The binder covered a broad surface on a methylated-DNA--[protein]-cysteine S-methyltransferase from Limisphaerales, where nonpolar side chains on two strands lay among loops and short stretches of helix. All structures and binding outcomes described here were computed, and none was measured.

The target sequence: MRNRSERREAIAGWVGPLPVETDQGCFWAWYSDCGLMALAFPDQAPAPPFEGAVPACVRRWHAQTERAVRAVLAGRTPPVCPPLDWRGATPFQREVWRTLLQIPRGEVRTYGDVARAVGRAGGARAVGRACASNPIPLLVPCHRVIGAGGSLGGFSAGSGWKRKLLALEGAAGIRL

The starting binder, a 67-residue minibinder: DLEKYRERAEKIAEKLLERLPHIPKEDYESFRSFATFLAFRFFSHFGFDDDDDDDDYIDYLDRRFLR

Folding the sequences together gives this model.
């Protein structure tokens, strides 16, 4: 006599999407067994919302995510962030994203600046690819990286969101 | 313009679903949405057109979702 499977769940170690309600729309978050795995902007929203059981640690991380997202959208530094799950990232991706986390609100860097900071002079294109693969935009602030000469560069939630975030943060030196 | 990135992202999500065992049927749409959104924002960020980017990105997502 045997049985069983205990199908509990959430797929392969993630929980989400869970909503983050804000004045700017509903963001969405996914969590792994060790932290915030991904964040989506309102126009990217997957449906339907997650309906399974939410572990206590994820409920705690989600509260931290809500506070952090709302702070950034209010032009503030988050008072707390959940742990970030960068599983699967290459060493280069991790270095780029760590560098992004060090760019203060209101400042910008070029892709070339970030490339130099991670020791890869001439690696601006590779930095752009690492920014494009950032699973947690907004909180890992890839919107603060711009093109040479002040050009806006790319952003996965679209140029409208990038301009809005940079304006909200008081960033200067960006051309239309 | 964005439509081609959406279609490409949907193909990435389907390939990833083929690799990931044990996804319950009731979670299939949620997973497809998640994988599609991740792929869509990668390709739409700079308008990447290189098919090698697809394979590299699928391998990255595979690492994130399996163990």
């Amino acid at each position: 006599m045997r049985n069983r499977s205990e199908r509990r769940e959430a797929i392969a170690g993630w929980v989400g999407p869970l909503p983050v309600e804000t004045d700017q729309g509903c963001f969405w978050a996914w969590y792994s067994d060790c932290g915030l795995m991904a964040l989506a902007f309102p126009d990217q929203a997957p449906a339907p919302p997650f309906e399974g059981a939410v572990p206590a640690c994820v409920r705690r991380w989600h509260a931290q995510t809500e506070r952090a997202v709302r702070a950034v959208l209010a032009g503030r530094t988050p008072p707390v962030c959940p742990p970030l799950d960068w599983r699967g990232a290459t060493p280069f991706q991790r270095e780029v994203w760590r560098t992004l986390l060090q760019i203060p609100r209101g400042e910008v860097r070029t892709y070339g600046d970030v490339a130099r900071a991670v020791g890869r002079a001439g690696g601006a294109r590779a930095v752009g690819r690492a920014c494009a693969s950032n699973p947690i935009p907004l909180l890992v602030p890839c919107h603060r990286v711009i093109g040479a000469g002040g050009s806006l560069g790319g952003f996965s939630a679209g140029s409208g969101w990038k301009r809005k975030l940079l304006a909200l943060e008081g960033a200067a030196g960006i051309r239309l | 313009d964005l439509e081609k990135y959406r279609e490409r992202a949907e193909k990435i999500a389907e390939k990833l679903l083929e690799r990931l065992p044990h996804i319950p049927k009731e979670d299939y749409e949620s997973f497809r949405s998640f994988a599609t959104f991740l792929a869509f924002r990668f390709f739409s960020h700079f308008g990447f057109d290189d098919d090698d980017d697809d394979d590299d990105y699928i391998d990255y997502l595979d690492r994130r979702f399996l163990r």

The binder's second helix lay across target W14, W30 and M37 and reached the loop around P135, while its third helix approached target G88 and W97. Each design was compared with the baseline, the best design up to that point. Swaps always refer to binder residues.

The first design combined E26S, F34L and F65L. Binder E26 had no lasting contact, F34 lay against target W14, W30, M37 and A38, and F65 touched W14 and M37. Predicted binding was improved, and this became the baseline. S26 remained free, L34 kept all but A38, and L65 only grazed the target. The binder shifted, bringing its D27 and S30 onto target W14. Smaller side chains may have let it settle differently, though no single swap could be credited.

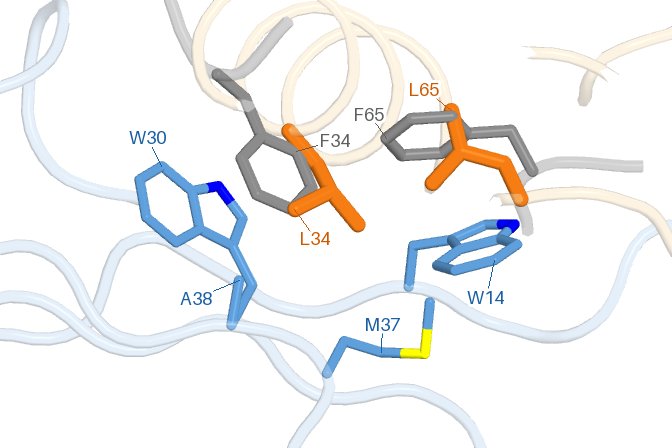
F34L and F65L near target W14, W30, M37 and A38, with old side chains gray, new ones orange and target residues blue. Throughout, dashed lines are the polar contacts of just the one model drawn; the text follows the consensus of the predictions, so the two can differ.

L34Y and F46H changed the leucine on target W14, W30 and M37 and a phenylalanine on target R129 and A132. The design ranked far lower. Y34 reached A38 but lost W14, H46 hardly met A132, and binder R41 lost its hydrogen bond to target P135. Both rings carried polar groups, which may have suited these contacts poorly.

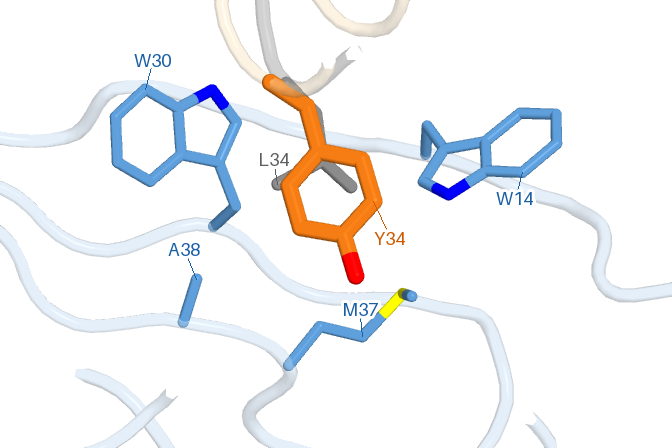
L34Y beside target W14, W30, M37 and A38.

Next came F37V and L66Y. Binder F37 had spread over target W30, A38, L39, A40 and Q44, and L66 had touched I11. Predicted binding was greatly reduced, and no reliable placement emerged. Valine was probably too short to cover that patch, although the tyrosine may also have contributed.

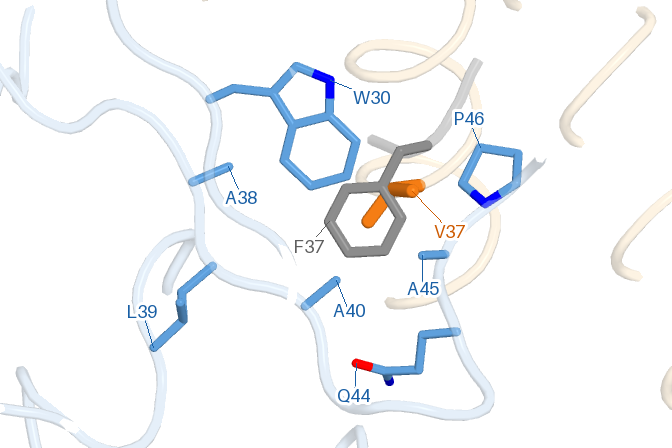
F37V with target W30, A38, L39, A40 and Q44.

S33N replaced a serine hydrogen-bonded to target W30, while R64N replaced an arginine that skimmed target M37, R87, G88 and P135. The pair was predicted to bind much more weakly. The binder's position was too uncertain to read contacts, but crowding beside W30 was one possible cause.

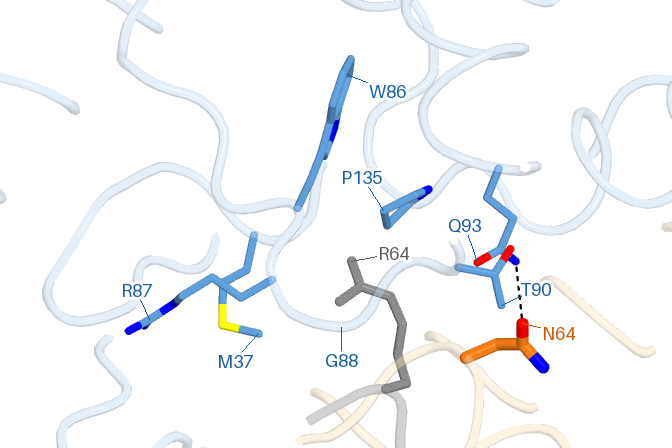
R64N near target M37, R87, G88, Q93 and P135.

F31S and F37L removed the aromatic rings resting on target W14 and on the patch beside W30, respectively. This design was predicted to bind far worse and had no dependable bound structure. Losing nonpolar surface at both sites was a plausible reason.

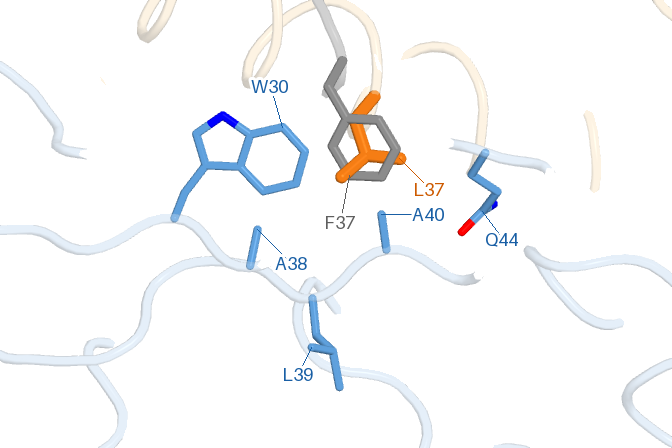
F37L facing target W30, A38, L39, A40 and Q44.

R63Q altered a glancing contact with target G88, and L66I a contact with target I11. Predicted binding was essentially unchanged, and the baseline stayed. Q63 still brushed G88, while I66 lay against target R7 and formed a backbone hydrogen bond with R2. These peripheral positions appeared to tolerate modest changes.

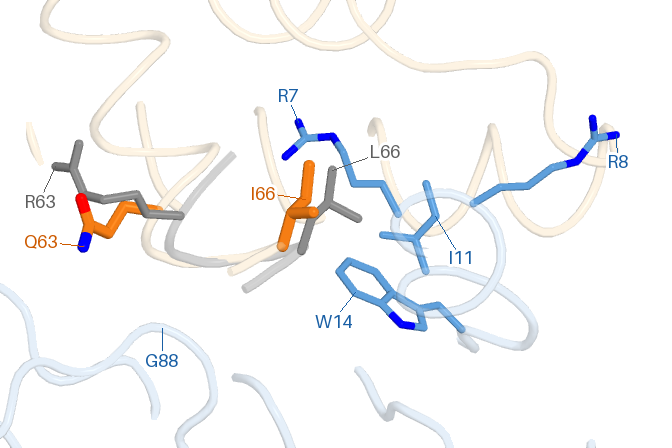
L66I and R63Q with target R7, R8, I11, W14 and G88.

S33G, F46V and R67W were then tried together. The old residues had bonded to target W30, rested on R129 and A132, and grazed R87 and G88, respectively. The design ranked lower. W67 spread over target R2, R7, R87 and G88, but G33 lost the hydrogen bond and V46 scarcely reached A132. New contact at the binder's tip apparently did not repay the losses along its second helix.

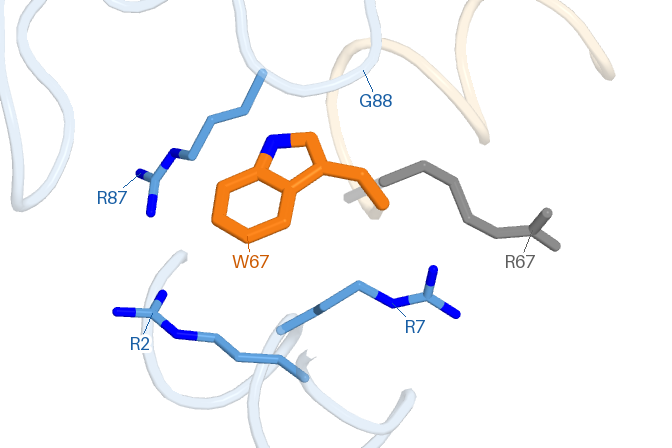
R67W among target R2, R7, R87 and G88.

S33G returned with R64M, again changing the serine on target W30 and the arginine loosely held near P135. The swaps were predicted to destabilize the complex greatly. M64 rested on P135, but the W30 bond vanished and binder D27 and S30 left target W14. Glycine, which also tends to weaken helices, may have loosened this end of the interface.

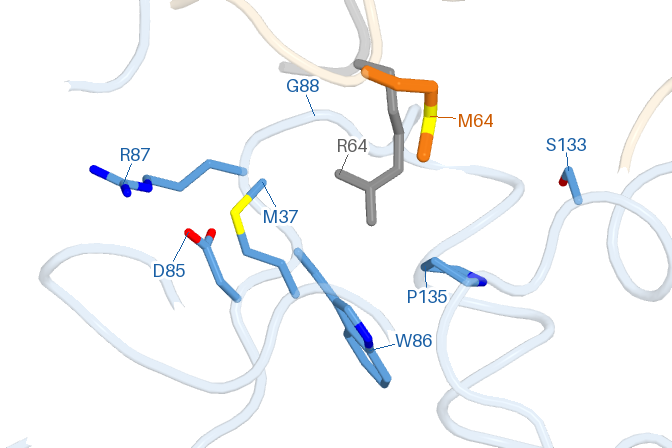
R64M near target M37, R87, G88 and P135.

L34M was paired with F46H, at the sites touching target W14, W30 and M37 and target R129 and A132. Predicted binding was reduced. M34 kept the leucine's partners and added A38, while H46 retained only A132. The drop was smaller than when F46H accompanied L34Y, suggesting that flexible methionine fitted position 34 better than tyrosine.

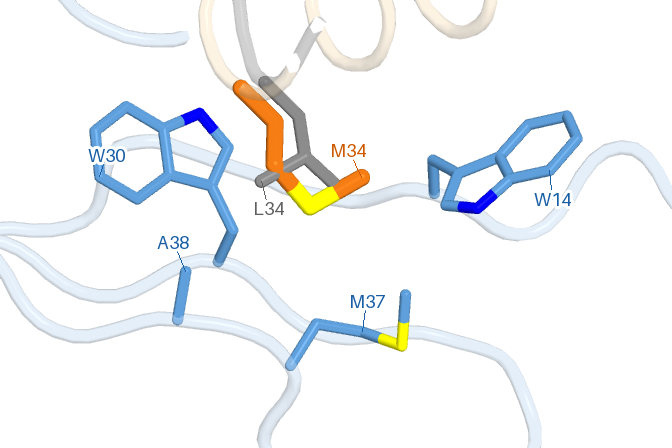
L34M against target W14, W30, M37 and A38.

R41W and R64K replaced two arginines. Binder R41 had hydrogen-bonded to target Q44 and to the backbone of L39, N134 and P135, whereas R64 had made only light contacts. The design ranked far lower, with no trustworthy placement. Tryptophan could hardly have reproduced the bonds of arginine's branched polar tip, making it the likelier cause.

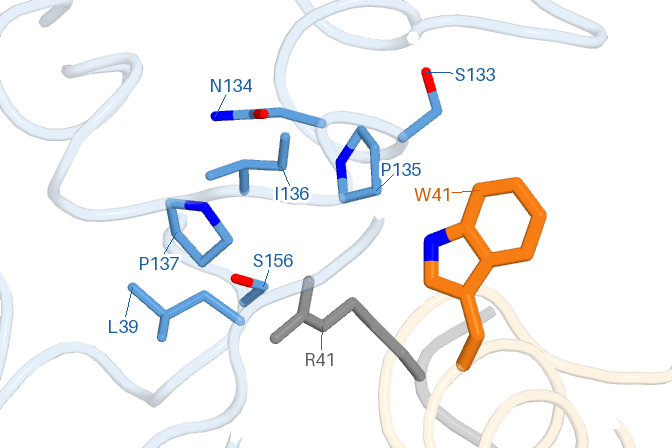
R41W beside target L39, N134, P135, P137 and S156.

D27S changed a residue lying on target W14, and R64N again changed the arginine skimming G88 and P135. This design was predicted to bind worse. S27 hydrogen-bonded to the backbone of target A12, and N64 to Q93. Such bonds may have gained little over bonds to water. The milder drop than with S33N and R64N suggested that S33N had added to that earlier loss.

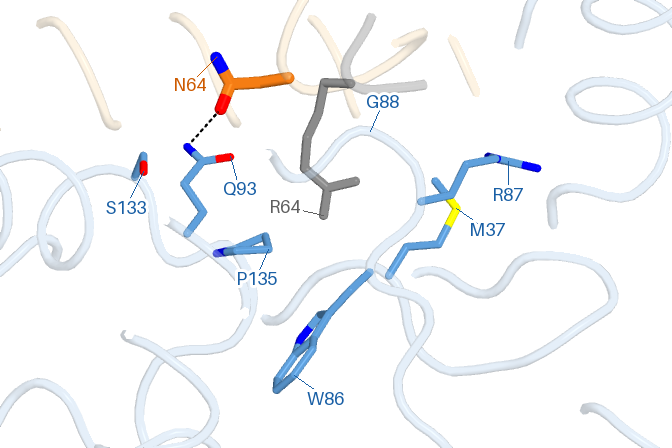
R64N with target G88, Q93 and P135.

R41V and R67Y replaced the arginine bonded to the target backbone and the one grazing target R87 and G88. The binder was predicted to bind more weakly. Y67 settled against R87 and G88, but V41 only brushed Q44, A132 and S156. The lost hydrogen bonds probably outweighed the extra contact at the tip.

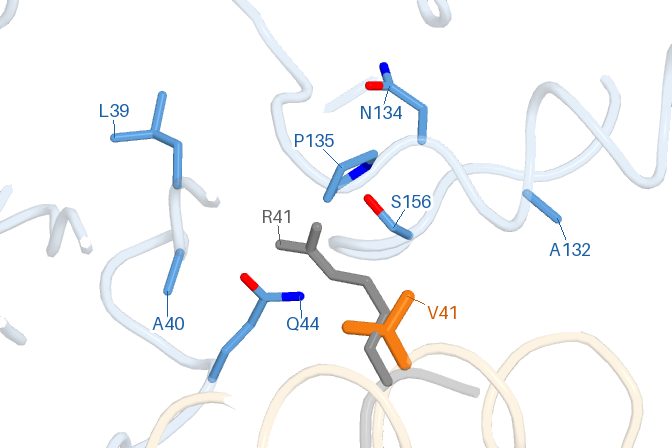
V41 from the R41V swap, near target L39, Q44, N134, P135 and S156.

L34I, R41Y and L65R changed the leucine on target W14, W30 and M37, the backbone-bonding arginine, and a leucine lightly touching W14, M37 and R87. Predicted binding was sharply reduced, and the complex could not be modelled with confidence. Losing R41 was again a likely factor, though the other swaps could have mattered too.

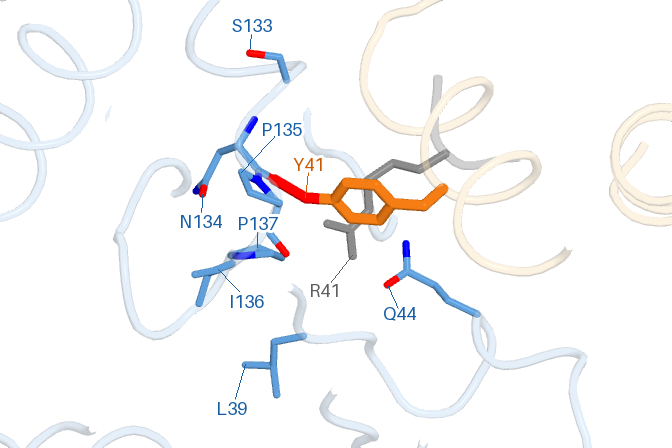
R41Y near target L39, Q44, N134 and P135.

S30A and L34F came next. Binder S30 had touched target W14 and V15 and hydrogen-bonded to the backbone of G16, with L34 nearby on W14, W30 and M37. The design was predicted to bind much worse. The binder shifted, F34 regained A38, and A30, lacking a hydroxyl, only skimmed G16. The restored ring may have undone the earlier settling, but its effect could not be separated from the lost bond.

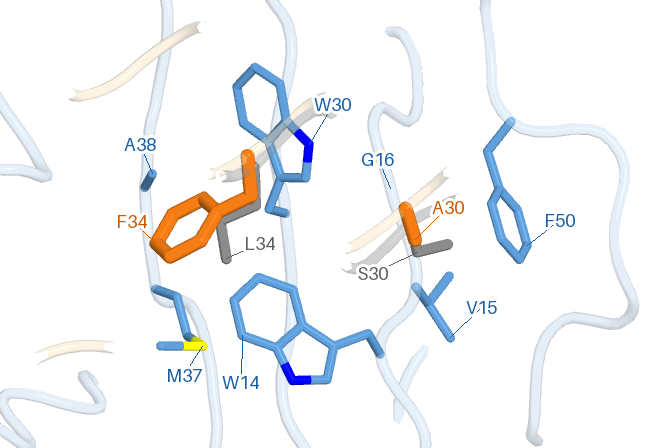
L34F and S30A with target W14, V15, G16, W30, M37 and A38.

S33W and L34R changed neighboring residues that both touched target W30. They were predicted to destabilize the complex severely, and no convincing arrangement was found. A bulky ring in place of a small serine and a charge on a nonpolar patch were both plausible causes.

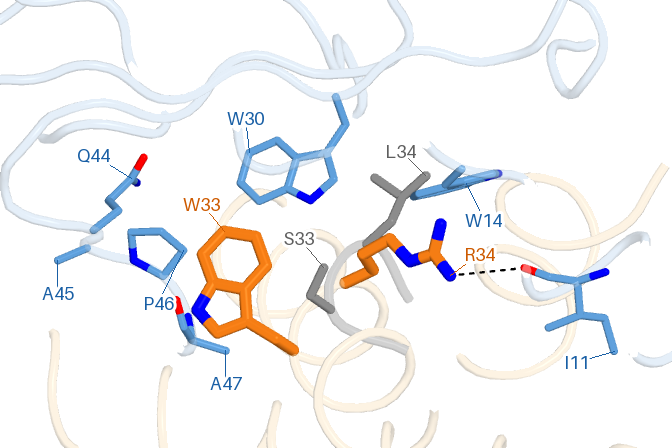
S33W and L34R near target I11, W14, W30 and P46.

L20Y, I23Q and F37M altered contacts with target R8, with I11, and with the patch from W30 to Q44. The design ranked about level with the baseline and was not carried forward. Y20 added I11, Q23 bonded to that residue's backbone, and M37 on the binder kept target W30, A40 and Q44. Methionine's length may have let it partly replace the ring, or gains in the loop may have hidden a cost.

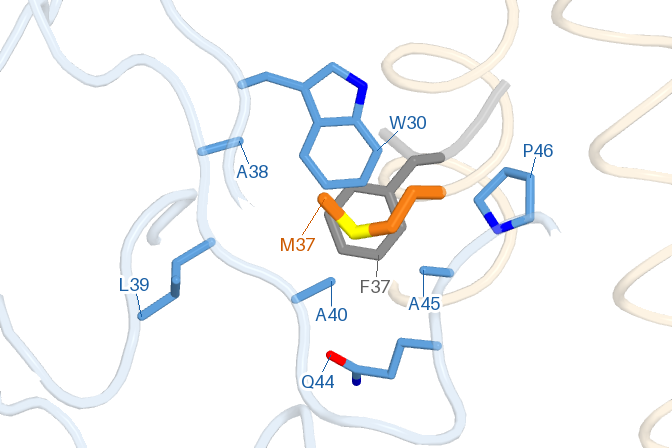
F37M over target W30, A38, L39, A40 and Q44.

S30T and R64F replaced the serine bonded to target G16 and the arginine skimming M37, R87, G88 and P135. The design was predicted to bind more tightly and became the baseline. T30 kept the backbone bond while resting on W14, V15 and G16, and F64 lay against target G88, A89, W97 and P135. The ring probably filled a nonpolar site that asparagine, lysine and methionine had suited less well, though threonine may have shared the credit.

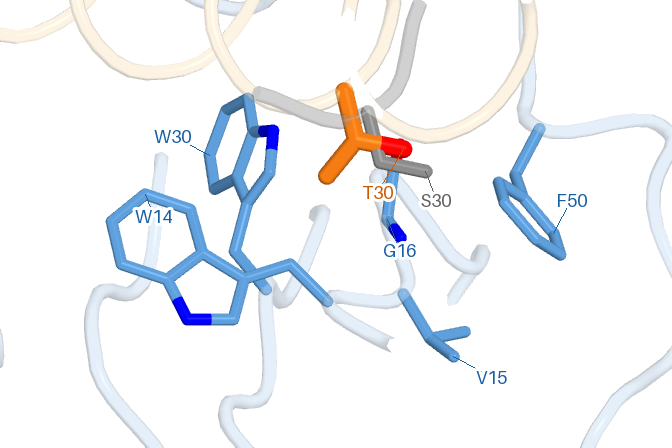
S30T beside target W14, V15, G16, W30 and F50.

That design was the best overall. It carried E26S, S30T, F34L, R64F and F65L, ranked far higher than the starting binder, and had a confidently predicted interface.

The final sequence: DLEKYRERAEKIAEKLLERLPHIPKSDYETFRSLATFLAFRFFSHFGFDDDDDDDDYIDYLDRFLLR

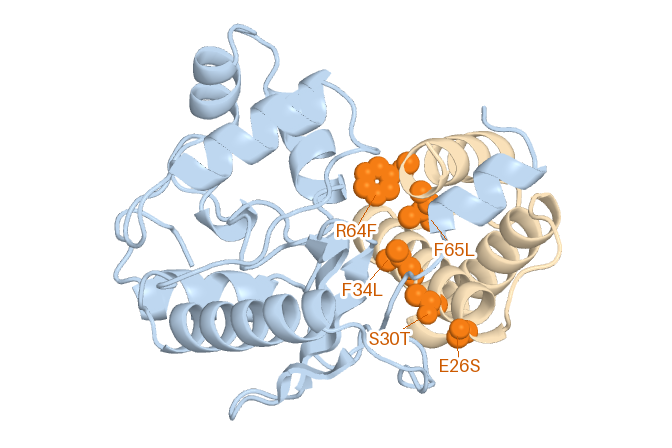
The whole final complex, with the target pale blue, the binder pale orange and side chains that differ from the start as orange spheres.

Since every design combined swaps, the preferences at single positions remained inferences. The predictions favored nonpolar coverage of target W14, W30 and M37, with phenylalanine at binder position 31, leucine at 34 and a large side chain at 37, phenylalanine or possibly methionine. They also favored phenylalanine at 46, against target A132, and at 64, against target W97 and P135. The preferred polar anchors were a small hydroxyl residue at 30 for the backbone of target G16, serine at 33 for W30, and arginine at 41 for the backbone around N134.

The predictions disfavored designs that replaced binder S33 or R41, shortened 37 or 46, or put a ring or a charge at 34. Added contacts at the binder's tail did not make up for losses along its second helix.